# Side-chain swaps in a minibinder against acylphosphatase

The target is an acylphosphatase from the Parcubacteria group.

Target sequence: MGAAKRLVARVYGEVQGVSFRSFVAKKAWELGLTGFVRNETDGTVYLEAEGEEEKLEDLVAACREGNPYARIRDVRTELGETLKKFEGFTIA

Starting binder sequence: QYDFDLSKLPEPQRGLFQEGLQELRAGNREKARQYYKLFKGEEDDYDSTYSYFVNEFEKLLNQ

A model of the two together, with the target as the first chain:
Amino acid sequence: MGAAKRLVARVYGEVQGVSFRSFVAKKAWELGLTGFVRNETDGTVYLEAEGEEEKLEDLVAACREGNPYARIRDVRTELGETLKKFEGFTIA
Amino acid sequence: QYDFDLSKLPEPQRGLFQEGLQELRAGNREKARQYYKLFKGEEDDYDSTYSYFVNEFEKLLNQ
Repeated sequence: MGAAKRLVARVYGEVQGVSFRSFVAKKAWELGLTGFVRNETDGTVYLEAEGEEEKLEDLVAACREGNPYARIRDVRTELGETLKKFEGFTIA
Repeated sequence: QYDFDLSKLPEPQRGLFQEGLQELRAGNREKARQYYKLFKGEEDDYDSTYSYFVNEFEKLLNQ
């Protein structure tokens, strides 16, 4: 039984008002991850995700690629072992 | 059965709504409810036209 990890990520760029949060949430569902994604007042998108490390890495890669409407400048991440144990993946 | 005039819902919003409707047409109500939550979750970026479609989606889920 592999230990779940918790990802904290912040996405910089033209990432609000372009359905990027839905893109992230759909990808997280496909990867079996729990957590949330939200817009921040500074124009960034903030997310936390929990699950297998390989799947979390896939989620980060998806964020760096973005959807066709977003322009991704940077994705900053931290990975940890302390879990909040989210239920499902939601837009907050 | 689920006919909507989508001309007032531009992309990328339209695609998300349509994916949710496809799940309803297929009888996958739990998955359609998940699409509704995504669609409603984006509401803070948009206007009352978007909110109209949020409400219509919710009505369909409650049938």

Every structure and binding outcome here comes from calculation, not from experiment.

## 1. Glutamate 11 to lysine

In the binder's first helix, Glu11 rests against the target's loop residue Tyr69. Reversing its charge leaves predicted binding about the same. Lys11 only grazes the ring, suggesting that this contact contributes little. The starting design remains the parent sequence, which is replaced only when a variant improves on it.

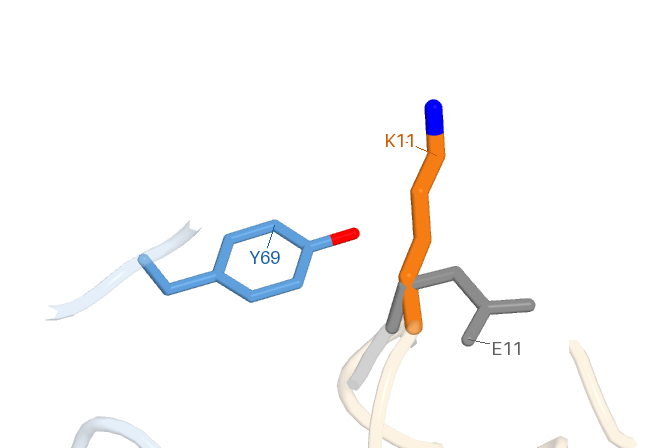
Glutamate 11 to lysine, with the old side chain gray, the new one orange and target Tyr69 blue. Dashes in these pictures mark polar contacts in a single prediction; some don't hold up in repeat predictions, and the text doesn't count them.

## 2. Leucine 38 to valine, glutamate 42 to aspartate

Both swaps lie in the binder's second helix. Leu38 touches target Lys26, while Glu42 lies against target Ser19, forms a salt bridge with Arg21 and hydrogen-bonds to Ser22. The variant is predicted to bind worse, and no reliable pose emerges. Shortening both side chains may loosen the fit, but their effects cannot be separated.

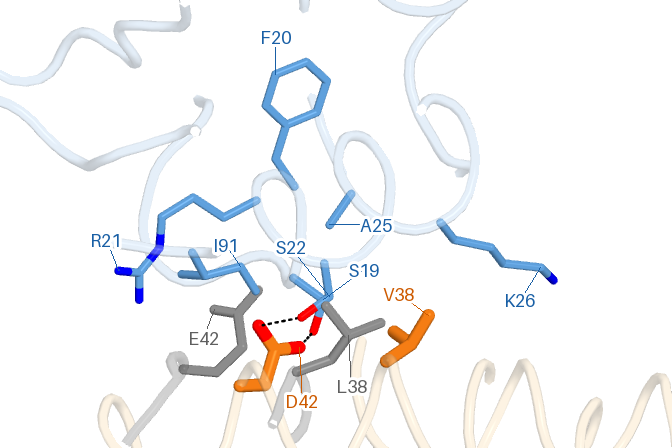
Leucine 38 to valine and glutamate 42 to aspartate, near target Arg21, Ser22 and Lys26.

## 3. Leucine 38 to valine, aspartate 45 to tyrosine, tyrosine 46 to histidine

Binder Leu38 meets target Lys26, and Asp45, at the end of the second helix, engages target Gly17, Arg21 and Asn39. The binder's loop residue Tyr46 hydrogen-bonds to the Gly17 backbone. The predicted effect is neutral.

Val38 now meets target Arg21, Ser22 and Ile91, Tyr45 lies against Gln16 and Gly17, and His46 hardly reaches Gly17. Binder Glu42 loses its salt bridge, but it and Gln34 gain hydrogen bonds to the target backbone, which may offset the losses.

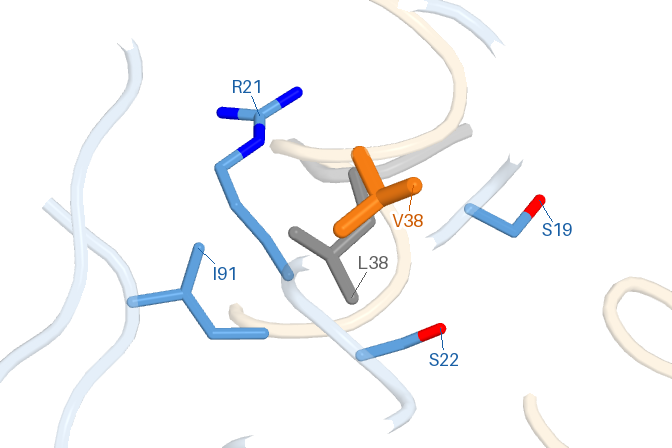
Leucine 38 to valine near target Arg21, Ser22 and Ile91, with the old binder overlaid on the new pose.

## 4. Leucine 38 to phenylalanine

An aromatic ring replaces the binder leucine beside target Lys26. The calculation shows no clear preference. Phe38 spans target Ala25, Lys26 and Trp29, and binder Tyr46 gains a hydrogen bond to the target's Ser19 backbone, so broader contact does not guarantee a better prediction.

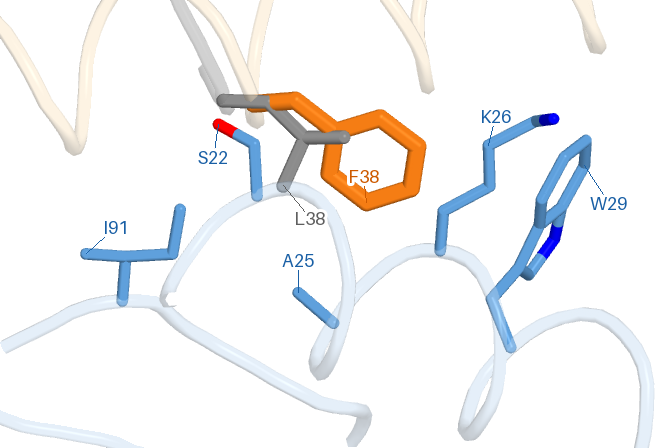
Leucine 38 to phenylalanine, beside target Ala25, Lys26 and Trp29.

## 5. Glutamate 42 to valine

Binder Glu42 pairs with target Arg21 and hydrogen-bonds to the side chain and backbone of Ser22. Valine is strongly disfavored by the calculation, which cannot place the binder reliably. A hydrocarbon side chain probably leaves those polar groups without a partner.

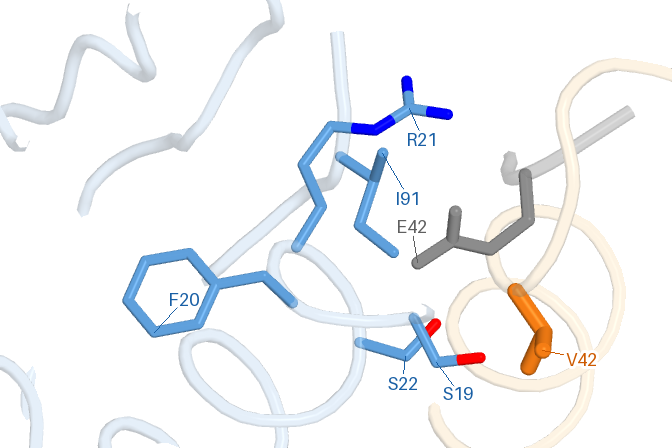
Glutamate 42 to valine, beside target Ser19, Arg21 and Ser22.

## 6. Glutamate 11 to lysine, tyrosine 46 to valine

Binder Glu11 touches target Tyr69, and binder Tyr46 bonds to the backbone of target Gly17. The predicted effect is negative, with an uncertain pose. Since Lys11 alone is neutral, suspicion falls on Val46, which can neither reach as far as tyrosine nor offer a side-chain hydrogen bond.

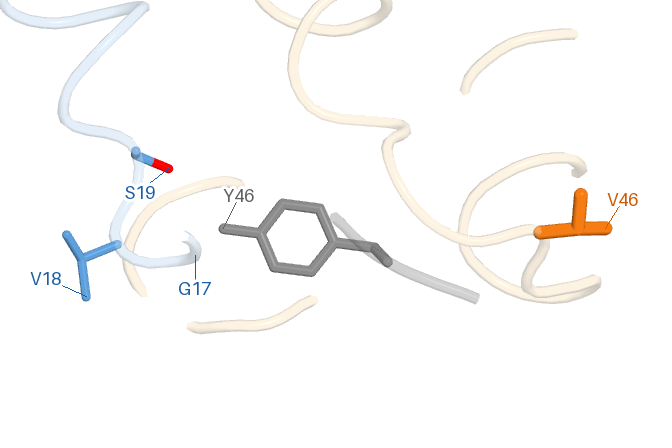
Tyrosine 46 to valine, overlaid on the parent pose near target Gly17, Val18 and Ser19.

## 7. Glycine 41 to valine

Gly41, in the binder's second helix, just brushes target Arg21 and Ile91. This variant is predicted to bind far worse and has no dependable pose. Glycine likely lets the helix approach closely, whereas branched valine would crowd the target.

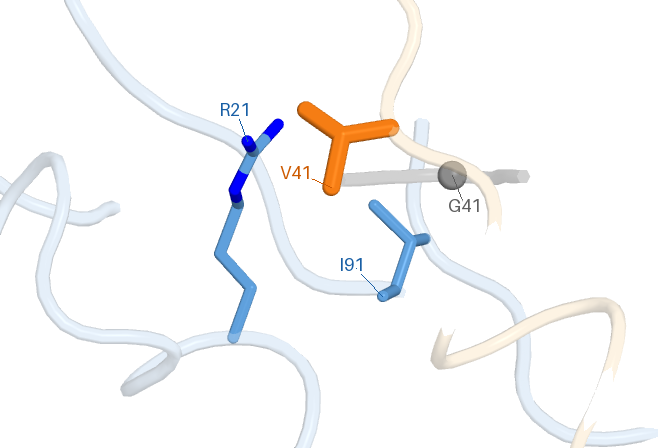
Glycine 41 to valine, overlaid on the parent pose near target Arg21 and Ile91.

## 8. Glutamine 13 to alanine, leucine 38 to phenylalanine, glutamate 42 to aspartate

Binder Gln13 has no lasting target contact, Leu38 meets target Lys26, and Glu42 engages target Ser19, Arg21 and Ser22. The combination is favored by the calculation and becomes the parent sequence.

Ala13 grazes target Ser19, and Phe38 covers Ala25, Lys26 and Trp29. Asp42 keeps glutamate's partners and adds a hydrogen bond to Ser19. Binder Leu16 now reaches target Lys26, the Gly41 backbone bonds to target Arg21, and Asp45 trades target Asn39 for the Ser19 backbone. Phe38 alone is neutral and Asp42 is disfavored alongside Val38, so the shorter acid may need the larger neighbor, although Ala13 could also contribute.

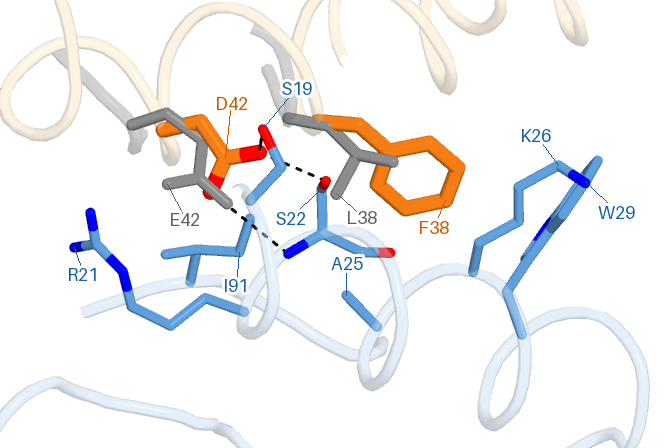
Leucine 38 to phenylalanine and glutamate 42 to aspartate, near target Ser19, Ser22, Lys26 and Trp29.

## 9. Phenylalanine 38 to tyrosine

This swap adds a hydroxyl to the binder ring covering target Ala25, Lys26 and Trp29. Predicted binding worsens. Tyr38 contacts target Ser22 instead of Trp29, and binder Leu16 loses Lys26, although Asp45 regains target Asn39. The polar tip may shift the ring off its nonpolar patch.

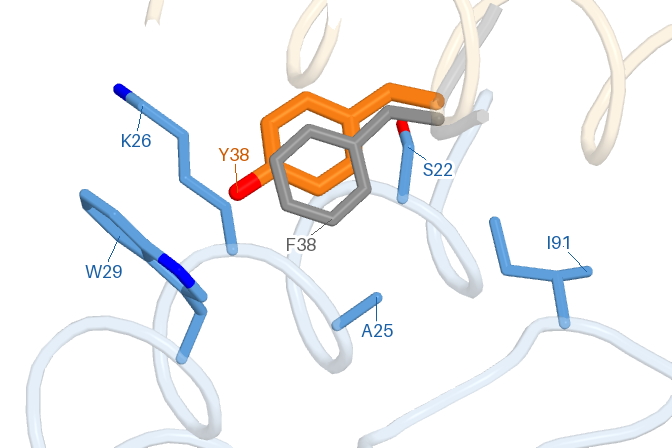
Phenylalanine 38 to tyrosine, beside target Ser22, Ala25, Lys26 and Trp29.

## 10. Arginine 29 to lysine, phenylalanine 39 to leucine

These residues of the binder's second helix make no consistent contact with the target. The predicted effect is positive, and both swaps enter the parent sequence. Neither new residue engages the target, and binder Asp42 loses its salt bridge to target Arg21, so the contacts do not explain the gain.

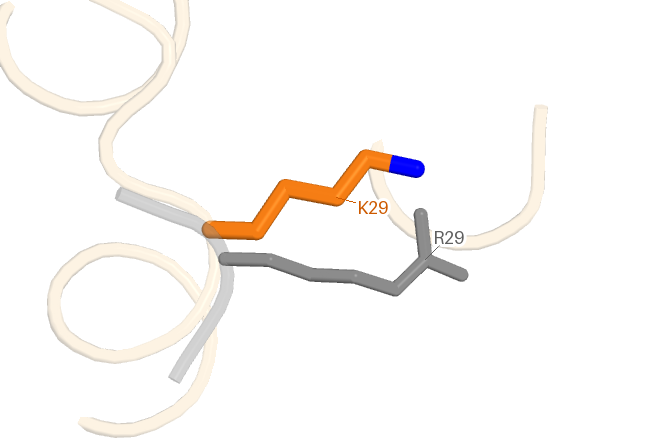
Arginine 29 to lysine, with no target residue close enough to draw.

## 11. Glycine 20 to alanine

Gly20 sits in the binder's first helix without a regular target partner. The calculation disfavors alanine, which also finds none. Alanine usually stabilizes helices, so its methyl group may disturb the binder's own packing here, but the interface offers no explanation.

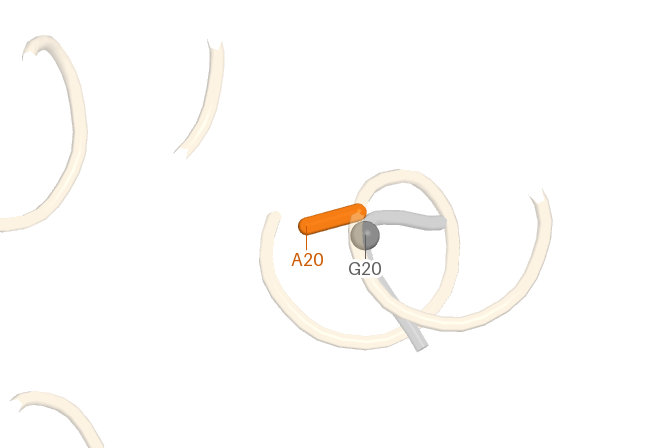
Glycine 20 to alanine, with no target residue near enough to show.

## 12. Glutamine 34 to methionine, aspartate 42 to threonine, aspartate 45 to tyrosine

Binder Gln34 leans on target Trp29, Asp42 bonds to target Ser19 and Ser22, and Asp45 engages target Gly17, Ser19 and Arg21. The variant is predicted to bind much worse and cannot be placed with confidence. Losing both carboxylates plausibly dismantles the polar network, though no swap is tested separately.

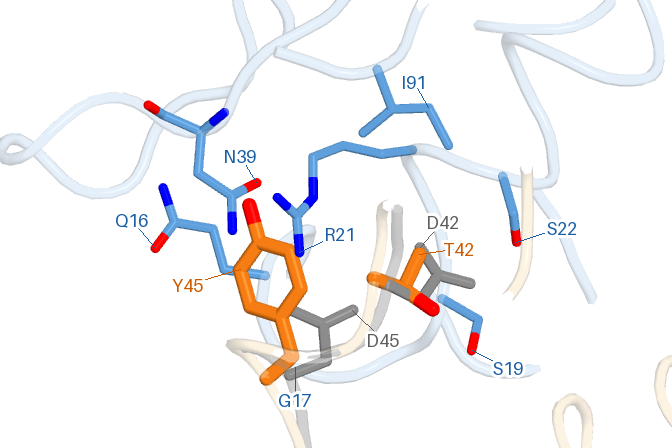
Aspartate 42 to threonine and aspartate 45 to tyrosine, overlaid on the parent pose near target Gly17, Ser19 and Arg21.

## 13. Phenylalanine 38 to aspartate, tyrosine 46 to serine

Binder Phe38 covers target Ala25, Lys26 and Trp29, while Tyr46 hydrogen-bonds to target Ser19. The predicted effect is strongly negative, leaving no trustworthy pose. Burying a charge against that largely nonpolar patch is probably costly, and serine may be too short to replace tyrosine.

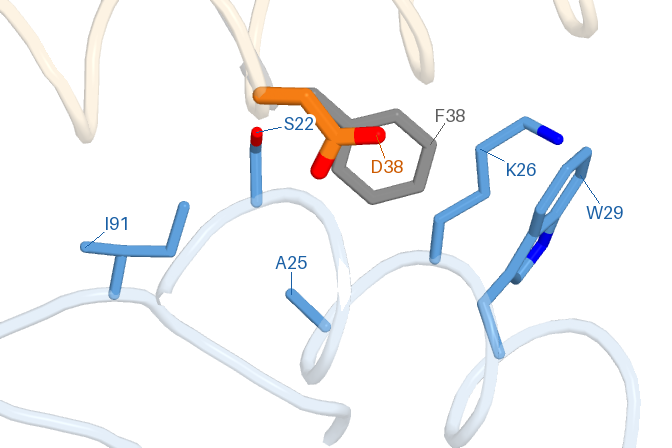
Phenylalanine 38 to aspartate, overlaid on the parent pose near target Ala25, Lys26 and Trp29.

## 14. Aspartate 42 to asparagine, aspartate 44 to glutamine

Binder Asp42 bonds to target Ser19 and Ser22, and nearby Asp44 forms a salt bridge with target Arg21. The calculation heavily disfavors the pair of swaps and settles on no pose. Amides can still hydrogen-bond, which suggests that negative charge matters at one or both positions.

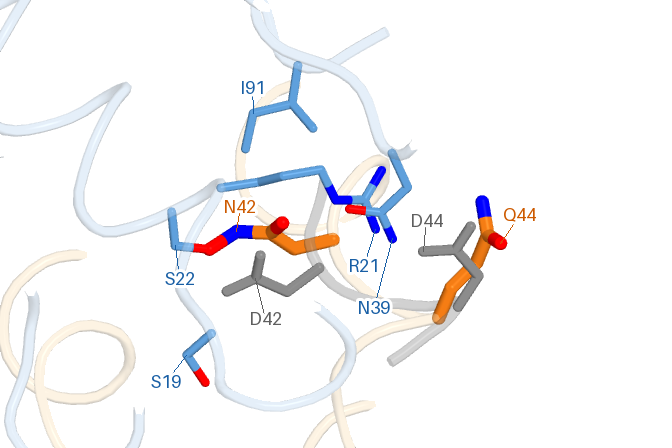
Aspartate 42 to asparagine and aspartate 44 to glutamine, near target Ser19, Arg21 and Ser22.

## 15. Arginine 14 to glutamine

Arg14, in the binder's first helix, has no stable target contact. The variant is predicted to bind better and becomes the parent sequence. Gln14 has no such contact either, but binder Tyr46 gains packing against target Gly17 and a bond to the Ser19 backbone, while binder Pro12 leaves Ser19. Removing a positive charge may ease the approach to a site bearing Arg21 and Lys26.

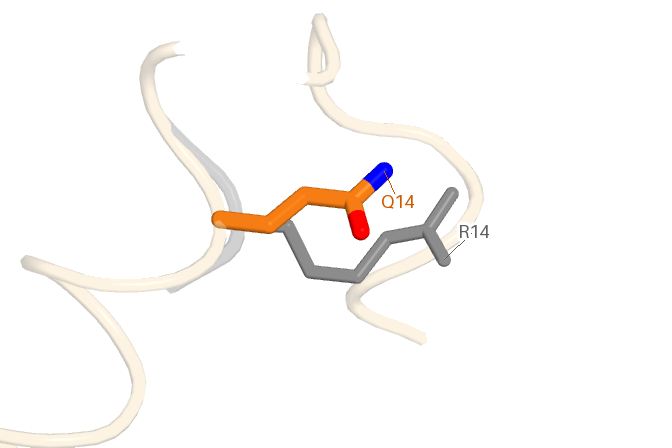
Arginine 14 to glutamine, with no target residue within drawing range.

## 16. Aspartate 42 to asparagine, aspartate 45 to tyrosine

Binder Asp42 holds target Ser19 and Ser22, while Asp45 links target Gly17, Ser19, Arg21 and Asn39. Predicted binding is far worse, and the pose is unresolved. Tyr45 is tolerated in variant 3, where position 42 stays acidic, so the likely problem is losing that acid, or both together.

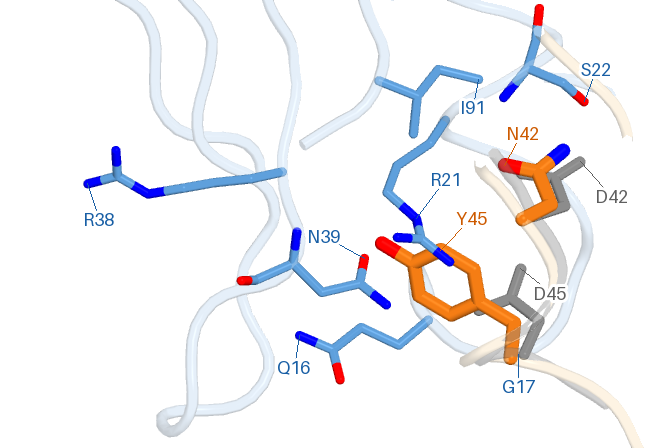
Aspartate 42 to asparagine and aspartate 45 to tyrosine, overlaid on the parent pose near target Gly17, Arg21 and Ser22.

## 17. Alanine 13 to methionine, phenylalanine 38 to methionine, aspartate 42 to glutamate

Binder Ala13 skims target Ser19, Phe38 covers target Ala25, Lys26 and Trp29, and Asp42 bonds to target Ser19 and Ser22. This variant is strongly disfavored by the calculation.

Met13 presses on target Ser19, Met38 trades Ala25 for Ser22 and Ile91, and Glu42 pairs with Arg21 but lacks the Ser19 hydrogen bond. Binder Leu16 and Tyr35 lose target Lys26, and binder Lys31 loses target Trp29. Together, the flexible replacements may disrupt packing along the target helix.

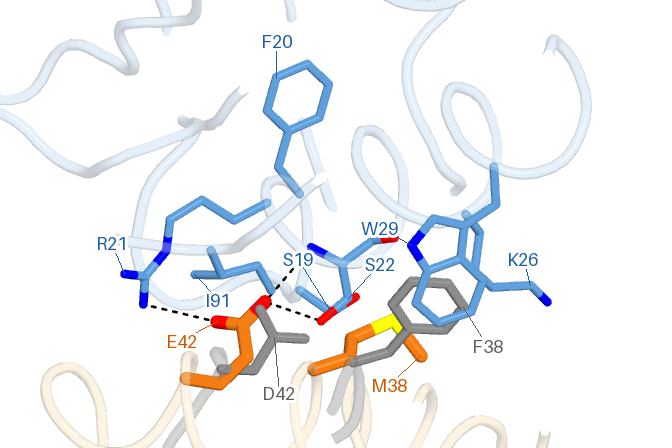
Phenylalanine 38 to methionine and aspartate 42 to glutamate, near target Arg21, Ser22, Lys26 and Trp29.

## 18. Glutamate 19 to isoleucine, aspartate 45 to asparagine

Glu19, in the binder's first helix, forms a salt bridge with target Lys26. Binder Asp45 forms another with target Arg21, alongside its hydrogen bonds. The predicted effect is sharply negative, with no credible pose. Neither replacement is charged, so losing the ion pairs is a plausible cause, though each swap's share is unknown.

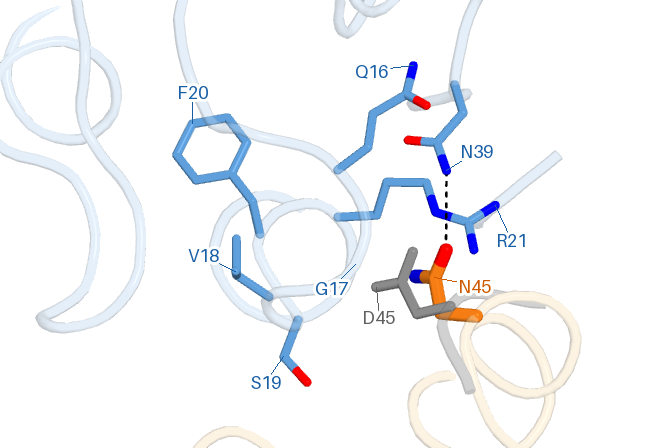
Aspartate 45 to asparagine, near target Gly17, Ser19, Arg21 and Asn39.

## What this target wants from a binder

Variant 15 is the best overall. It has a confidently modelled interface and is predicted to bind far better than the start, carrying Ala13, Gln14, Lys29, Phe38, Leu39 and Asp42.

Final binder sequence: QYDFDLSKLPEPAQGLFQEGLQELRAGNKEKARQYYKFLKGDEDDYDSTYSYFVNEFEKLLNQ

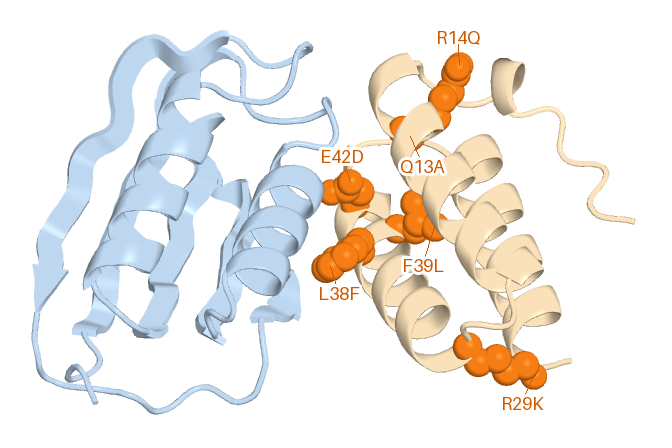
The final complex, with the target pale blue, the binder pale orange and side chains that differ from the start as orange spheres.

The predictions favor an acidic cluster on the binder's second helix: Asp42 for target Ser19 and Ser22, Asp44 for Arg21, and Asp45 for Arg21, Asn39 and the loop backbone. Beside it, binder Gly41 appears to allow a close approach, and Tyr46 supplies packing and hydrogen bonds to the target loop.

Along the target helix, the favored design places the nonpolar ring of Phe38 over Ala25, Lys26 and Trp29. Binder Leu16, Glu19 and Tyr35 surround target Lys26, while Lys31 and Gln34 meet target Trp29. Binder Glu11 and Pro12 touch target Tyr69, though position 11 tolerates lysine.

The calculations generally disfavor stripping acids from the cluster, and they argue against enlarging either Gly20 or Gly41, putting a polar group at position 38, or using a small residue at 46. Several of these lessons rest on combined swaps, so they may depend on context. Positions outside the interface also deserve attention, since swaps there can improve predicted binding.